The target is a Nudix hydrolase domain-containing protein from the Terrabacteria group.

Target sequence: MTTNKDYIRYIREKVGQDLIFLNFAGGIVYNERNEILLQKRGDRNEWGLPGGAMELGESLEETAKREILEETGLNVEVEHLIGVYSKYSGEFPNGDKAQTITHCFQCKPIDGELTVDGIETLDLKYFPIDQIPKLFTKQHEDALEDWLSKRKGVFR

Starting nanobody, numbered sequentially along the chain: QVQLVESGGGLAKPGGSLRLSCVATGTFVSDYVAGWYRQAPGKDRELVAEIDTKGDAKYADSVKGRFTISRDDAKNAVYLQMSDLKSEDTAVYYCNISDRPTGDLGWGGNSYWGQGTRVTVSS

A model of the two together, with the target as the first chain:
């Protein structure tokens, strides 16, 4: 739900397809067995971290909590920043171009139940550290590596 | 929240026609590559037709010449016109939209599915 309007749509109406910065937030959600929650997006074996786009009026912590709740069904506590990954870019199918500023947090579930909606999320699963599949983007791989290495507050 | 709602499925006779519709809410179809997939019982979901943001379509060999995908970005909808239906077209049909980027945009880019609409072609 975007009570402040969809920011990405709003800004694209102003700037067209020019390269712009977009801010994202999400995280590594871990359980008591030190397994991490991954989300399967799309129709193939593509796993990644839960998270999404920042909206106007939110803090990064609020964005991470909202997106994790929407995508997984879990309310989480945000414990600390793993890292900010800011030099990745790409192009959407419609020709829009972006450089992302991605904020990845370490998060602990506090309540809720895993919910697969069959629309955006096709599967949700906790993975033991030694069974983590390849993630669909290098930004998520970078965050995972930093978390596995116990790094905090990384800025790249 | 993004939702895709398919409609237009049902029972058809061989040689008949059906038109499937997929209407999106919570996002704009114009930003996505759109497609129709189908899944028969016990089979994997397979691509039927796909239409990119410029309106260029491609089709599975099994449906070429019989099915036409189209998009109406003003109505936020994707359509599949199905003609000359055959018993092997019996399946649940799913609408998909995807804005998966080239390059690495992290959480930028997503894929959304509808709940499906059933098509039965009785021989």
């Amino acid at each position: 739900m975007t009570t402040n309007k969809d920011y990405i749509r709003y800004i694209r109406e102003k700037v067209g397809q020019d390269l712009i910065f977009l801010n994202f937030a999400g995280g590594i959600v871990y359980n008591e067995r030190n397994e991490i929650l991954l989300q399967k997006r799309g129709d193939r074996n593509e796993w990644g971290l839960p998270g999404g786009a920042m909206e106007l009026g939110e803090s990064l912590e609020e964005t991470a909590k909202r997106e994790i709740l929407e995508e997984t069904g879990l309310n989480v506590e945000v414990e600390h920043l793993i890292g900010v990954y800011s030099k990745y870019s790409g192009e959407f199918p419609n020709g829009d171009k972006a450089q992302t500023i991605t904020h990845c947090f370490q998060c602990k579930p506090i309540d809720g139940e895993l919910t697969v909606d069959g629309i955006e999320t096709l599967d949700l699963k906790y993975f033991p550290i030694d069974q983590i599949p390849k993630l669909f983007t290098k930004q998520h791989e970078d965050a995972l590596e930093d978390w596995l290495s116990k790094r905090k507050g990384v800025f790249r | 929240q993004v939702q895709l709602v398919e409609s237009g499925g049902g029972l058809a006779k061989p040689g008949g026609s059906l038109r499937l519709s997929c209407v999106a809410t919570g996002t704009f179809v114009s930003d996505y590559v759109a497609g129709w997939y189908r899944q028969a019982p016990g089979k994997d979901r397979e691509l039927v037709a796909e239409i990119d943001t410029k309106g260029d379509a491609k089709y599975a060999d099994s449906v070429k010449g019989r099915f036409t995908i189209s998009r109406d970005d003003a109505k936020n909808a994707v359509y599949l016109q199905m003609s000359d239906l055959k018993s092997e077209d019996t399946a649940v049909y799913y609408c998909n939209i995807s804005d998966r980027p080239t390059g690495d945009l992290g959480w930028g880019g997503n894929s959304y599915w509808g709940q499906g609409t059933r098509v039965t072609v009785s021989s």

All structures here are computed rather than measured, so every effect on binding is a prediction.

## Design 1: R100Y+T102G

The paired CDR3 swaps R100Y+T102G are predicted to be highly damaging. In the starting nanobody, R100 forms a salt bridge with target E46, while T102 hydrogen-bonds to the backbone of target E91. Tyrosine removes the charge, and glycine removes a side chain and may loosen the loop. The variant cannot be placed reliably on the target, and neither swap can be blamed individually. The starting sequence remains the current lead.

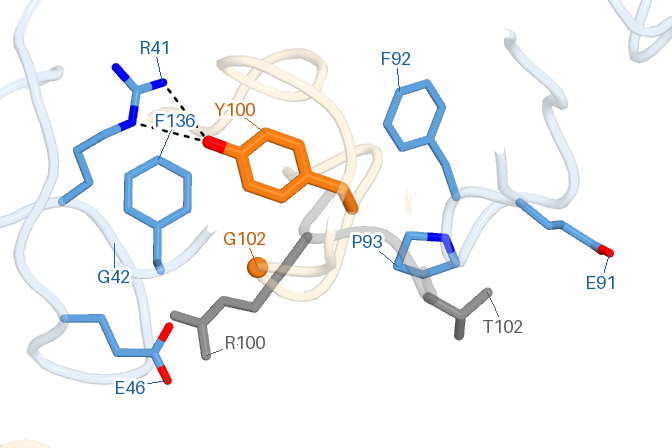
R100Y+T102G near target E46 and E91, with old side chains in gray, new ones in orange and target residues in blue. The close-ups each come from a single predicted structure, whose polar contacts are dashed; the text counts only contacts that most of the models share.

## Design 2: G106T

With G106T in CDR3, the modelled interface deteriorates sharply. The glycine only grazes target F136, T137, Q139 and H140, and the threonine variant has no dependable binding mode. Glycine may supply a close fit or a backbone conformation that a branched residue cannot match. The swap is dropped.

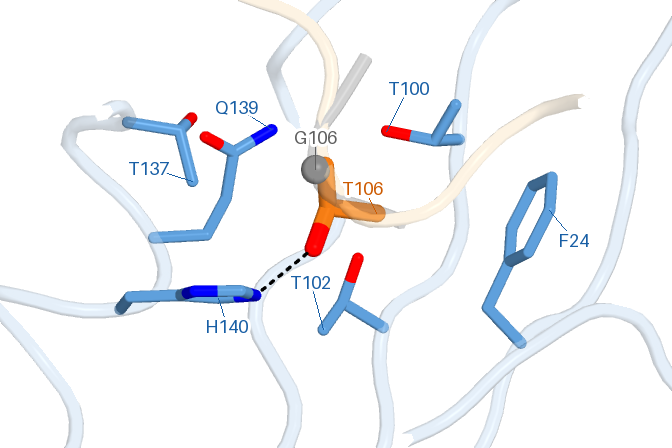
G106T with target T137, Q139 and H140.

## Design 3: D99N

Predicted affinity increases greatly with D99N. Both side chains rest against target F92 and P93, so the contacts at this CDR3 position do not explain the gain. Asparagine keeps the size of aspartate without its charge, which plausibly suits a nonpolar surface. This design becomes the current lead.

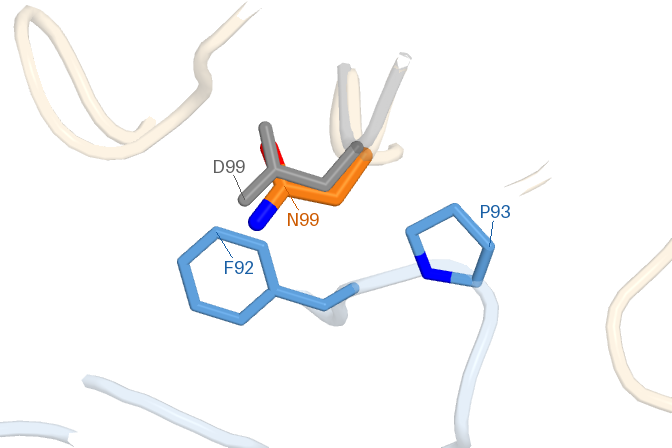
D99N beside target F92 and P93.

## Design 4: D31S+N99W

D31S+N99W is expected to hurt considerably. In CDR1, D31 hydrogen-bonds to target N94, which serine scarcely reaches. At position 99, tryptophan retains contact with target F92 but gives up P93. The lost bond, the added bulk or both could be responsible, and neither swap is kept.

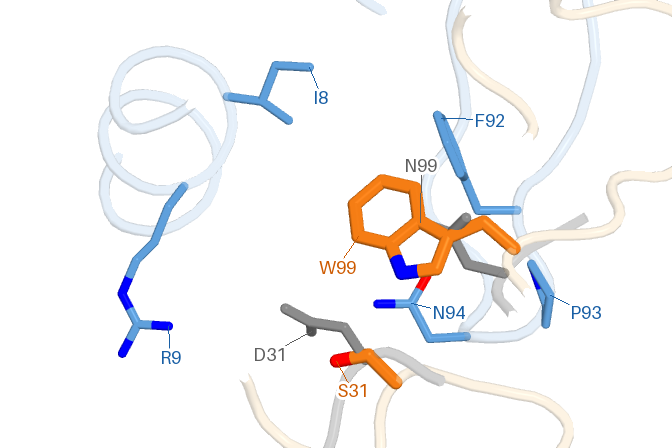
D31S+N99W with target R9, F92, P93 and N94.

## Design 5: G109A+N110K

The modelled interface improves with G109A+N110K, both in CDR3. Alanine, like the glycine before it, sits only loosely against target R41 and F92, though it also brushes F136. N110 hardly meets target E120, whereas lysine forms salt bridges with both E120 and E71.

These attractions may outweigh the lysine's proximity to the positive target R41, although the swaps are not tested separately. Binder N99 slips off target P93 in this model. Both swaps enter the current lead.

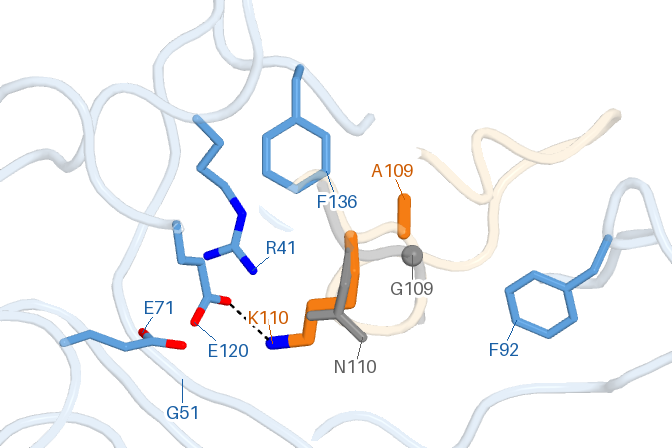
G109A+N110K among target R41, E71, F92, E120 and F136.

## Design 6: D104Q+L105S

Predicted affinity decreases steeply with D104Q+L105S in CDR3. D104 hydrogen-bonds to target T137 and Q139 and to the backbone of S89 and K138; glutamine makes its hydrogen bonds only through its own backbone. L105 lies against target S89, G90, F92, A98 and T100, but serine reaches only T100, to which it hydrogen-bonds. A polar anchor and a hydrophobic contact thus appear to weaken together, and the pair is discarded.

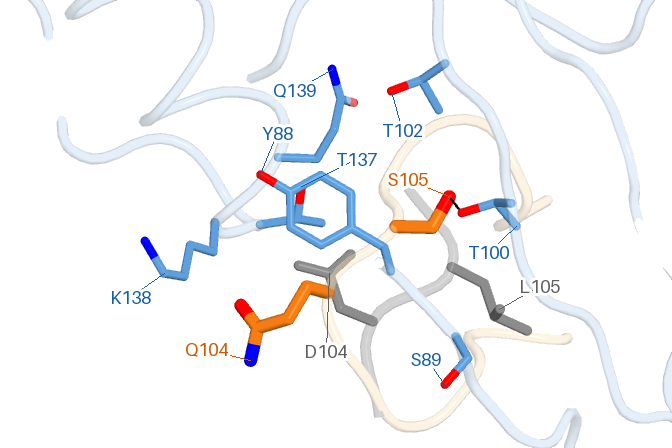
D104Q+L105S with target Y88, S89, T100, T137, K138 and Q139.

## Design 7: L105I

L105I is predicted to be tolerated, with essentially no net change. Isoleucine preserves the packing on target S89, G90, F92 and T100, missing only A98, while the neighbouring binder D104 loses its bonds to S89 and T137. Similar size and hydrophobicity seem sufficient here. The current lead keeps leucine.

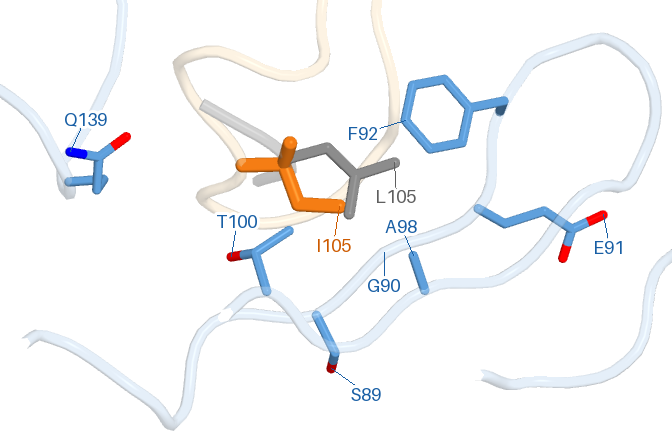
L105I against target S89, G90, F92, A98 and T100.

## Design 8: T53P

The CDR2 swap T53P is predicted to be advantageous. Threonine packs against target P93 and N94 and hydrogen-bonds to the P93 backbone; proline keeps the packing without the bond. The contacts alone do not account for the gain, but proline's ring may stiffen CDR2 in a suitable shape. P53 joins the current lead.

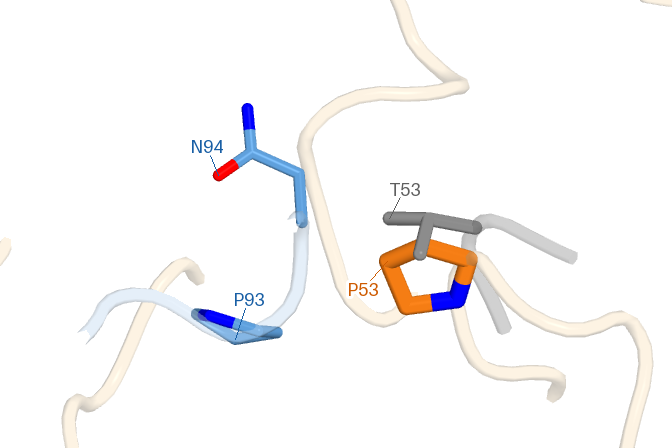
T53P beside target P93 and N94.

## Design 9: N99R

N99R is expected to hurt. Arginine touches target F92 just as asparagine does, and elsewhere binder R100 even gains a salt bridge with target D43, so the contacts offer no clear cause. Together with D99N, the result suggests that this position prefers a compact, uncharged side chain. Asparagine stays.

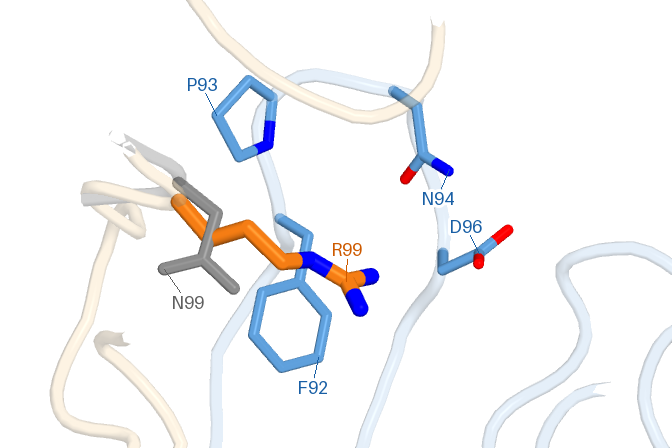
N99R near target F92, P93, N94 and D96.

## Design 10: W107R

With W107R, predicted affinity decreases markedly. This CDR3 tryptophan fills a pocket lined by target F24, A25, G26, L49, P50, G51, G52, T102, C104 and H140, and hydrogen-bonds to H140 and the L49 backbone. Arginine bonds to the backbone of L49 and P50 but covers much less of the lining. A flexible, charged chain is probably a poor substitute for a broad ring in this enclosed space, and the swap is rejected.

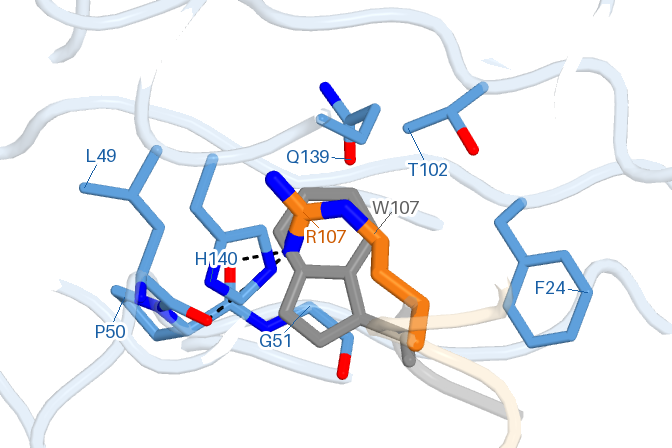
W107R among target F24, L49, P50, G51, T102 and H140.

## Design 11: L105Q

The modelled interface deteriorates substantially with L105Q. Glutamine gains a hydrogen bond to the backbone of target A98 and touches Y88, but abandons the leucine's packing on G90 and F92. Since isoleucine is tolerated, the likely requirement is hydrophobic bulk, for which the new bond does not compensate. Leucine is retained.

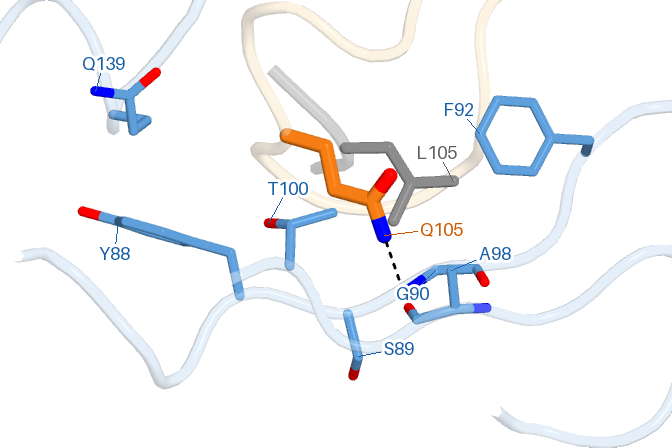
L105Q with target Y88, S89, G90, F92, A98 and T100.

## Design 12: D104S

D104S alone is predicted to be severely damaging. Serine hydrogen-bonds to target S89 and T100 but loses the aspartate's links to T137, K138 and Q139. The whole nanobody shifts, and its F28 leaves target R9. A carboxylate is well suited to accepting hydrogen bonds where a target helix begins, around K138, and probably helps fix the binder's orientation. The current lead is unchanged.

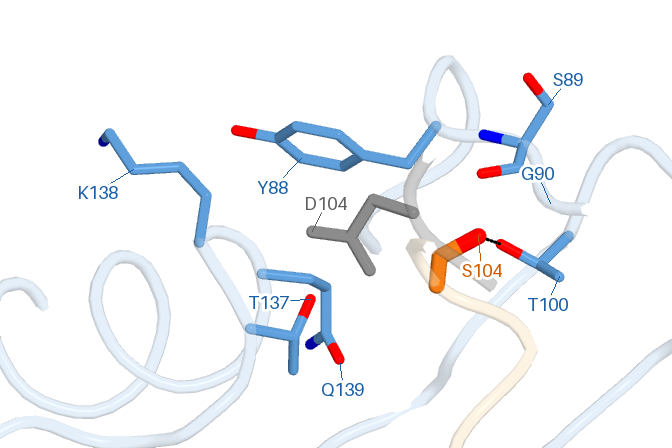
D104S with target S89, T100, T137, K138 and Q139.

## Design 13: T102I+L105I

Predicted affinity decreases with T102I+L105I. Binder position 102 keeps its backbone hydrogen bond with target E91, and I105 again misses A98, while binder D104 loses side-chain bonds to target T137 and K138. Because L105I alone is neutral in an earlier lead, T102I is the likelier cause, though it is not tested by itself. Neither swap is carried forward.

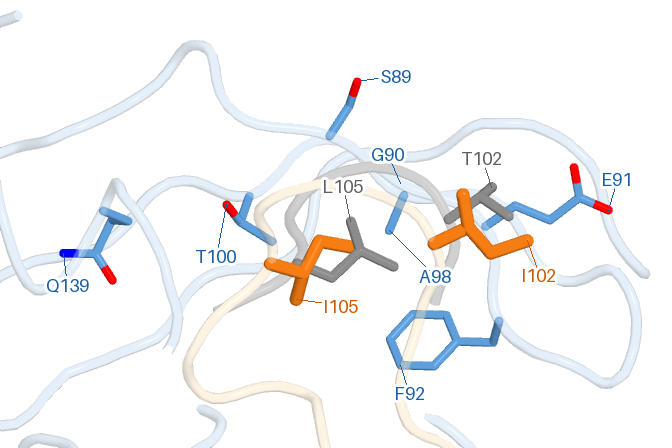
T102I+L105I near target S89, E91, F92, A98 and T100.

## Design 14: G106T

Repeated on the current lead, G106T is again expected to hurt badly. This time the complex can be interpreted: where glycine makes only glancing contacts, threonine presses on target T102 and Q139 and hydrogen-bonds to H140. Meanwhile binder D104 loses its hold on target S89 and T137. The added side chain seems to gain contacts by displacing a more valuable neighbour, so glycine stays.

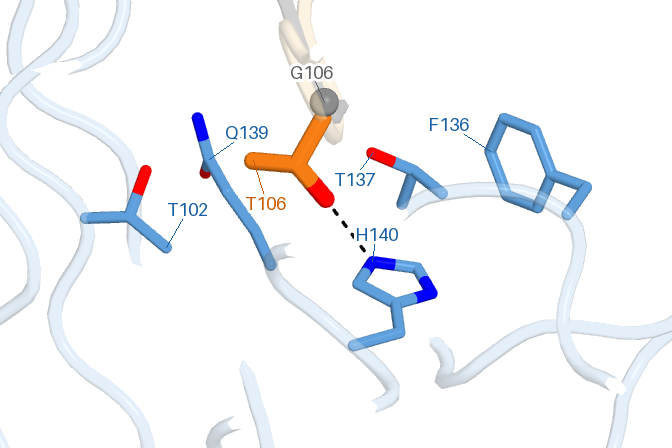
G106T beside target T102, T137, Q139 and H140.

## Design 15: W107I

W107I causes a large decrease in predicted affinity. Isoleucine still meets target F24, G51, T102 and H140, but leaves the rest of the tryptophan's pocket untouched and cannot bond to the L49 backbone. Hydrophobicity alone appears insufficient without the ring's size and hydrogen-bond donor. The swap is set aside.

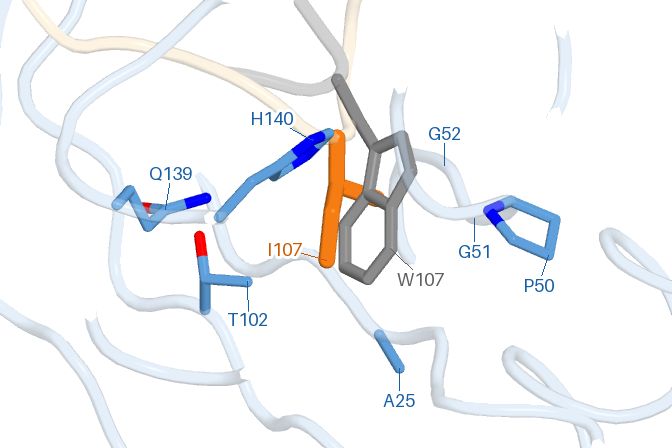
W107I with target A25, P50, G51, G52, T102 and H140.

## Design 16: W107Q

W107Q is predicted to be strongly damaging. Glutamine preserves a hydrogen bond to target H140, but its packing shrinks to F24 and T102. As with arginine and isoleucine here, binder D104 also loses bonds to target T137 and K138. Tryptophan therefore seems both to fill the pocket and to steady the adjoining loop, and it remains in the current lead.

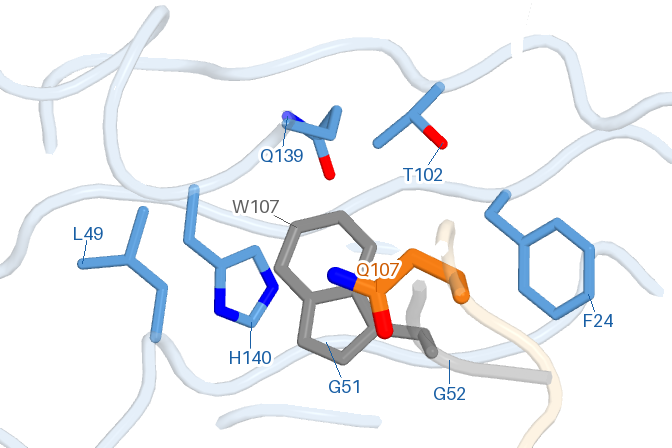
W107Q among target F24, L49, G51, T102 and H140.

## Design 17: S98H+T102D

The CDR3 pair S98H+T102D is expected to help. S98 only skims target P93, whereas histidine settles against target D43. Aspartate at binder position 102 keeps the same backbone bond with target E91. Nearby, binder R100 forms a salt bridge with D43 and binder S111 engages G42 and D43, although K110 loses its salt bridge with target E71.

A closer fit to the target's G42–D43 loop may explain the gain, but some of these contacts also arise with the unfavorable N99R, and neither swap is isolated. Both pass into the current lead.

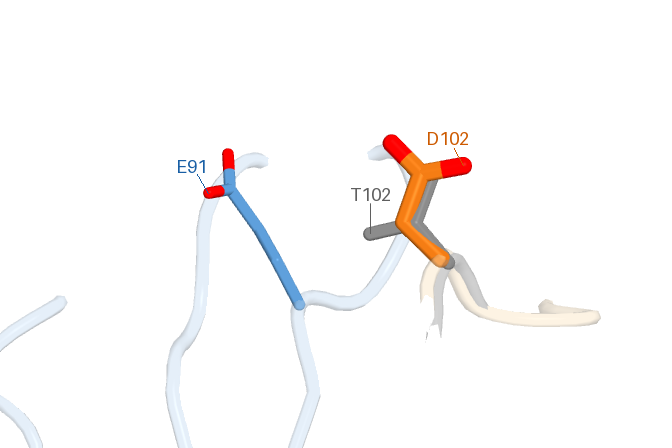
T102D beside target E91.

## Design 18: N99Y+D102S

With N99Y+D102S, the modelled interface deteriorates greatly. Tyrosine adds target P93 to the asparagine's contact with F92, and serine keeps the backbone bond with target E91. However, binder P101 loses its packing on target F92, and binder L105 its packing on S89. Bulk at position 99 may distort CDR3, consistent with the tryptophan and arginine variants, but D102S could also contribute. Both swaps are dropped.

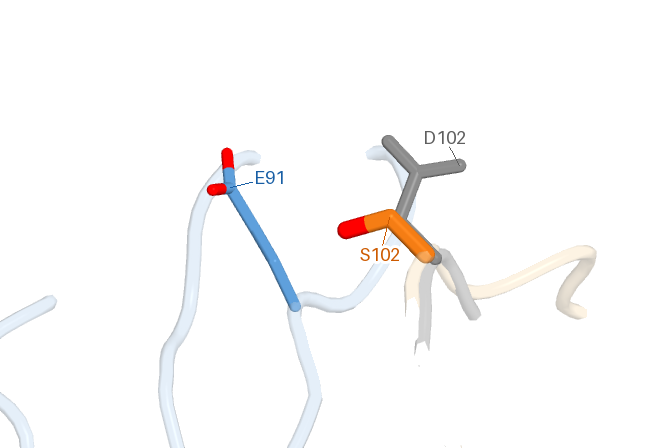
D102S beside target E91.

## What the target asks of a binder

Design 17 is the best overall, carrying T53P+S98H+D99N+T102D+G109A+N110K. Its interface is modelled with confidence, and its predicted affinity is far above that of the starting nanobody.

Its sequence is: QVQLVESGGGLAKPGGSLRLSCVATGTFVSDYVAGWYRQAPGKDRELVAEIDPKGDAKYADSVKGRFTISRDDAKNAVYLQMSDLKSEDTAVYYCNIHNRPDGDLGWGAKSYWGQGTRVTVSS

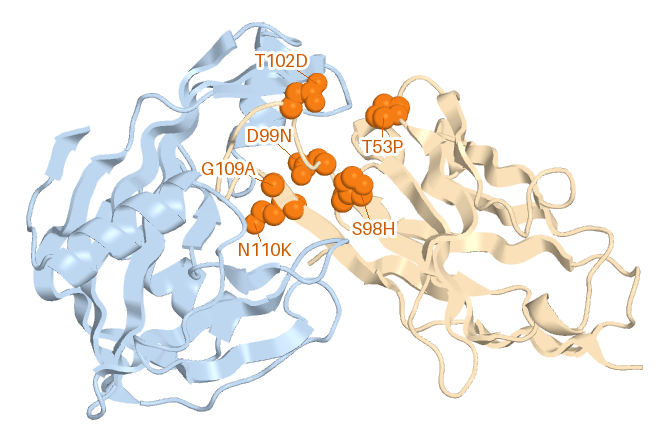
The whole final complex, with the target in pale blue, the binder in pale orange and side chains that differ from the start as orange spheres.

The predictions favor an interface centred on binder residues 104 to 107. Position 104 calls for aspartate to bond with target T137, K138 and Q139. Position 105 needs a hydrophobic side chain, leucine or isoleucine, against target G90 and F92. Position 106 is best left as glycine, and position 107 as tryptophan, filling the pocket around target F24, L49 and H140.

Around this core, the models prefer a compact, neutral asparagine at binder position 99, beside target F92, and proline at 53, against target P93 and N94. With less certainty, because they arrive in pairs, they favor binder H98 against target D43 together with D102, and binder A109 together with K110, whose positive charge meets target E120.

The predictions argue against polar residues at binder position 105, threonine at 106, charge or bulk at 99, and giving up D104 or W107. A new hydrogen bond is not expected to repay the loss of close packing or the disturbance of these anchors.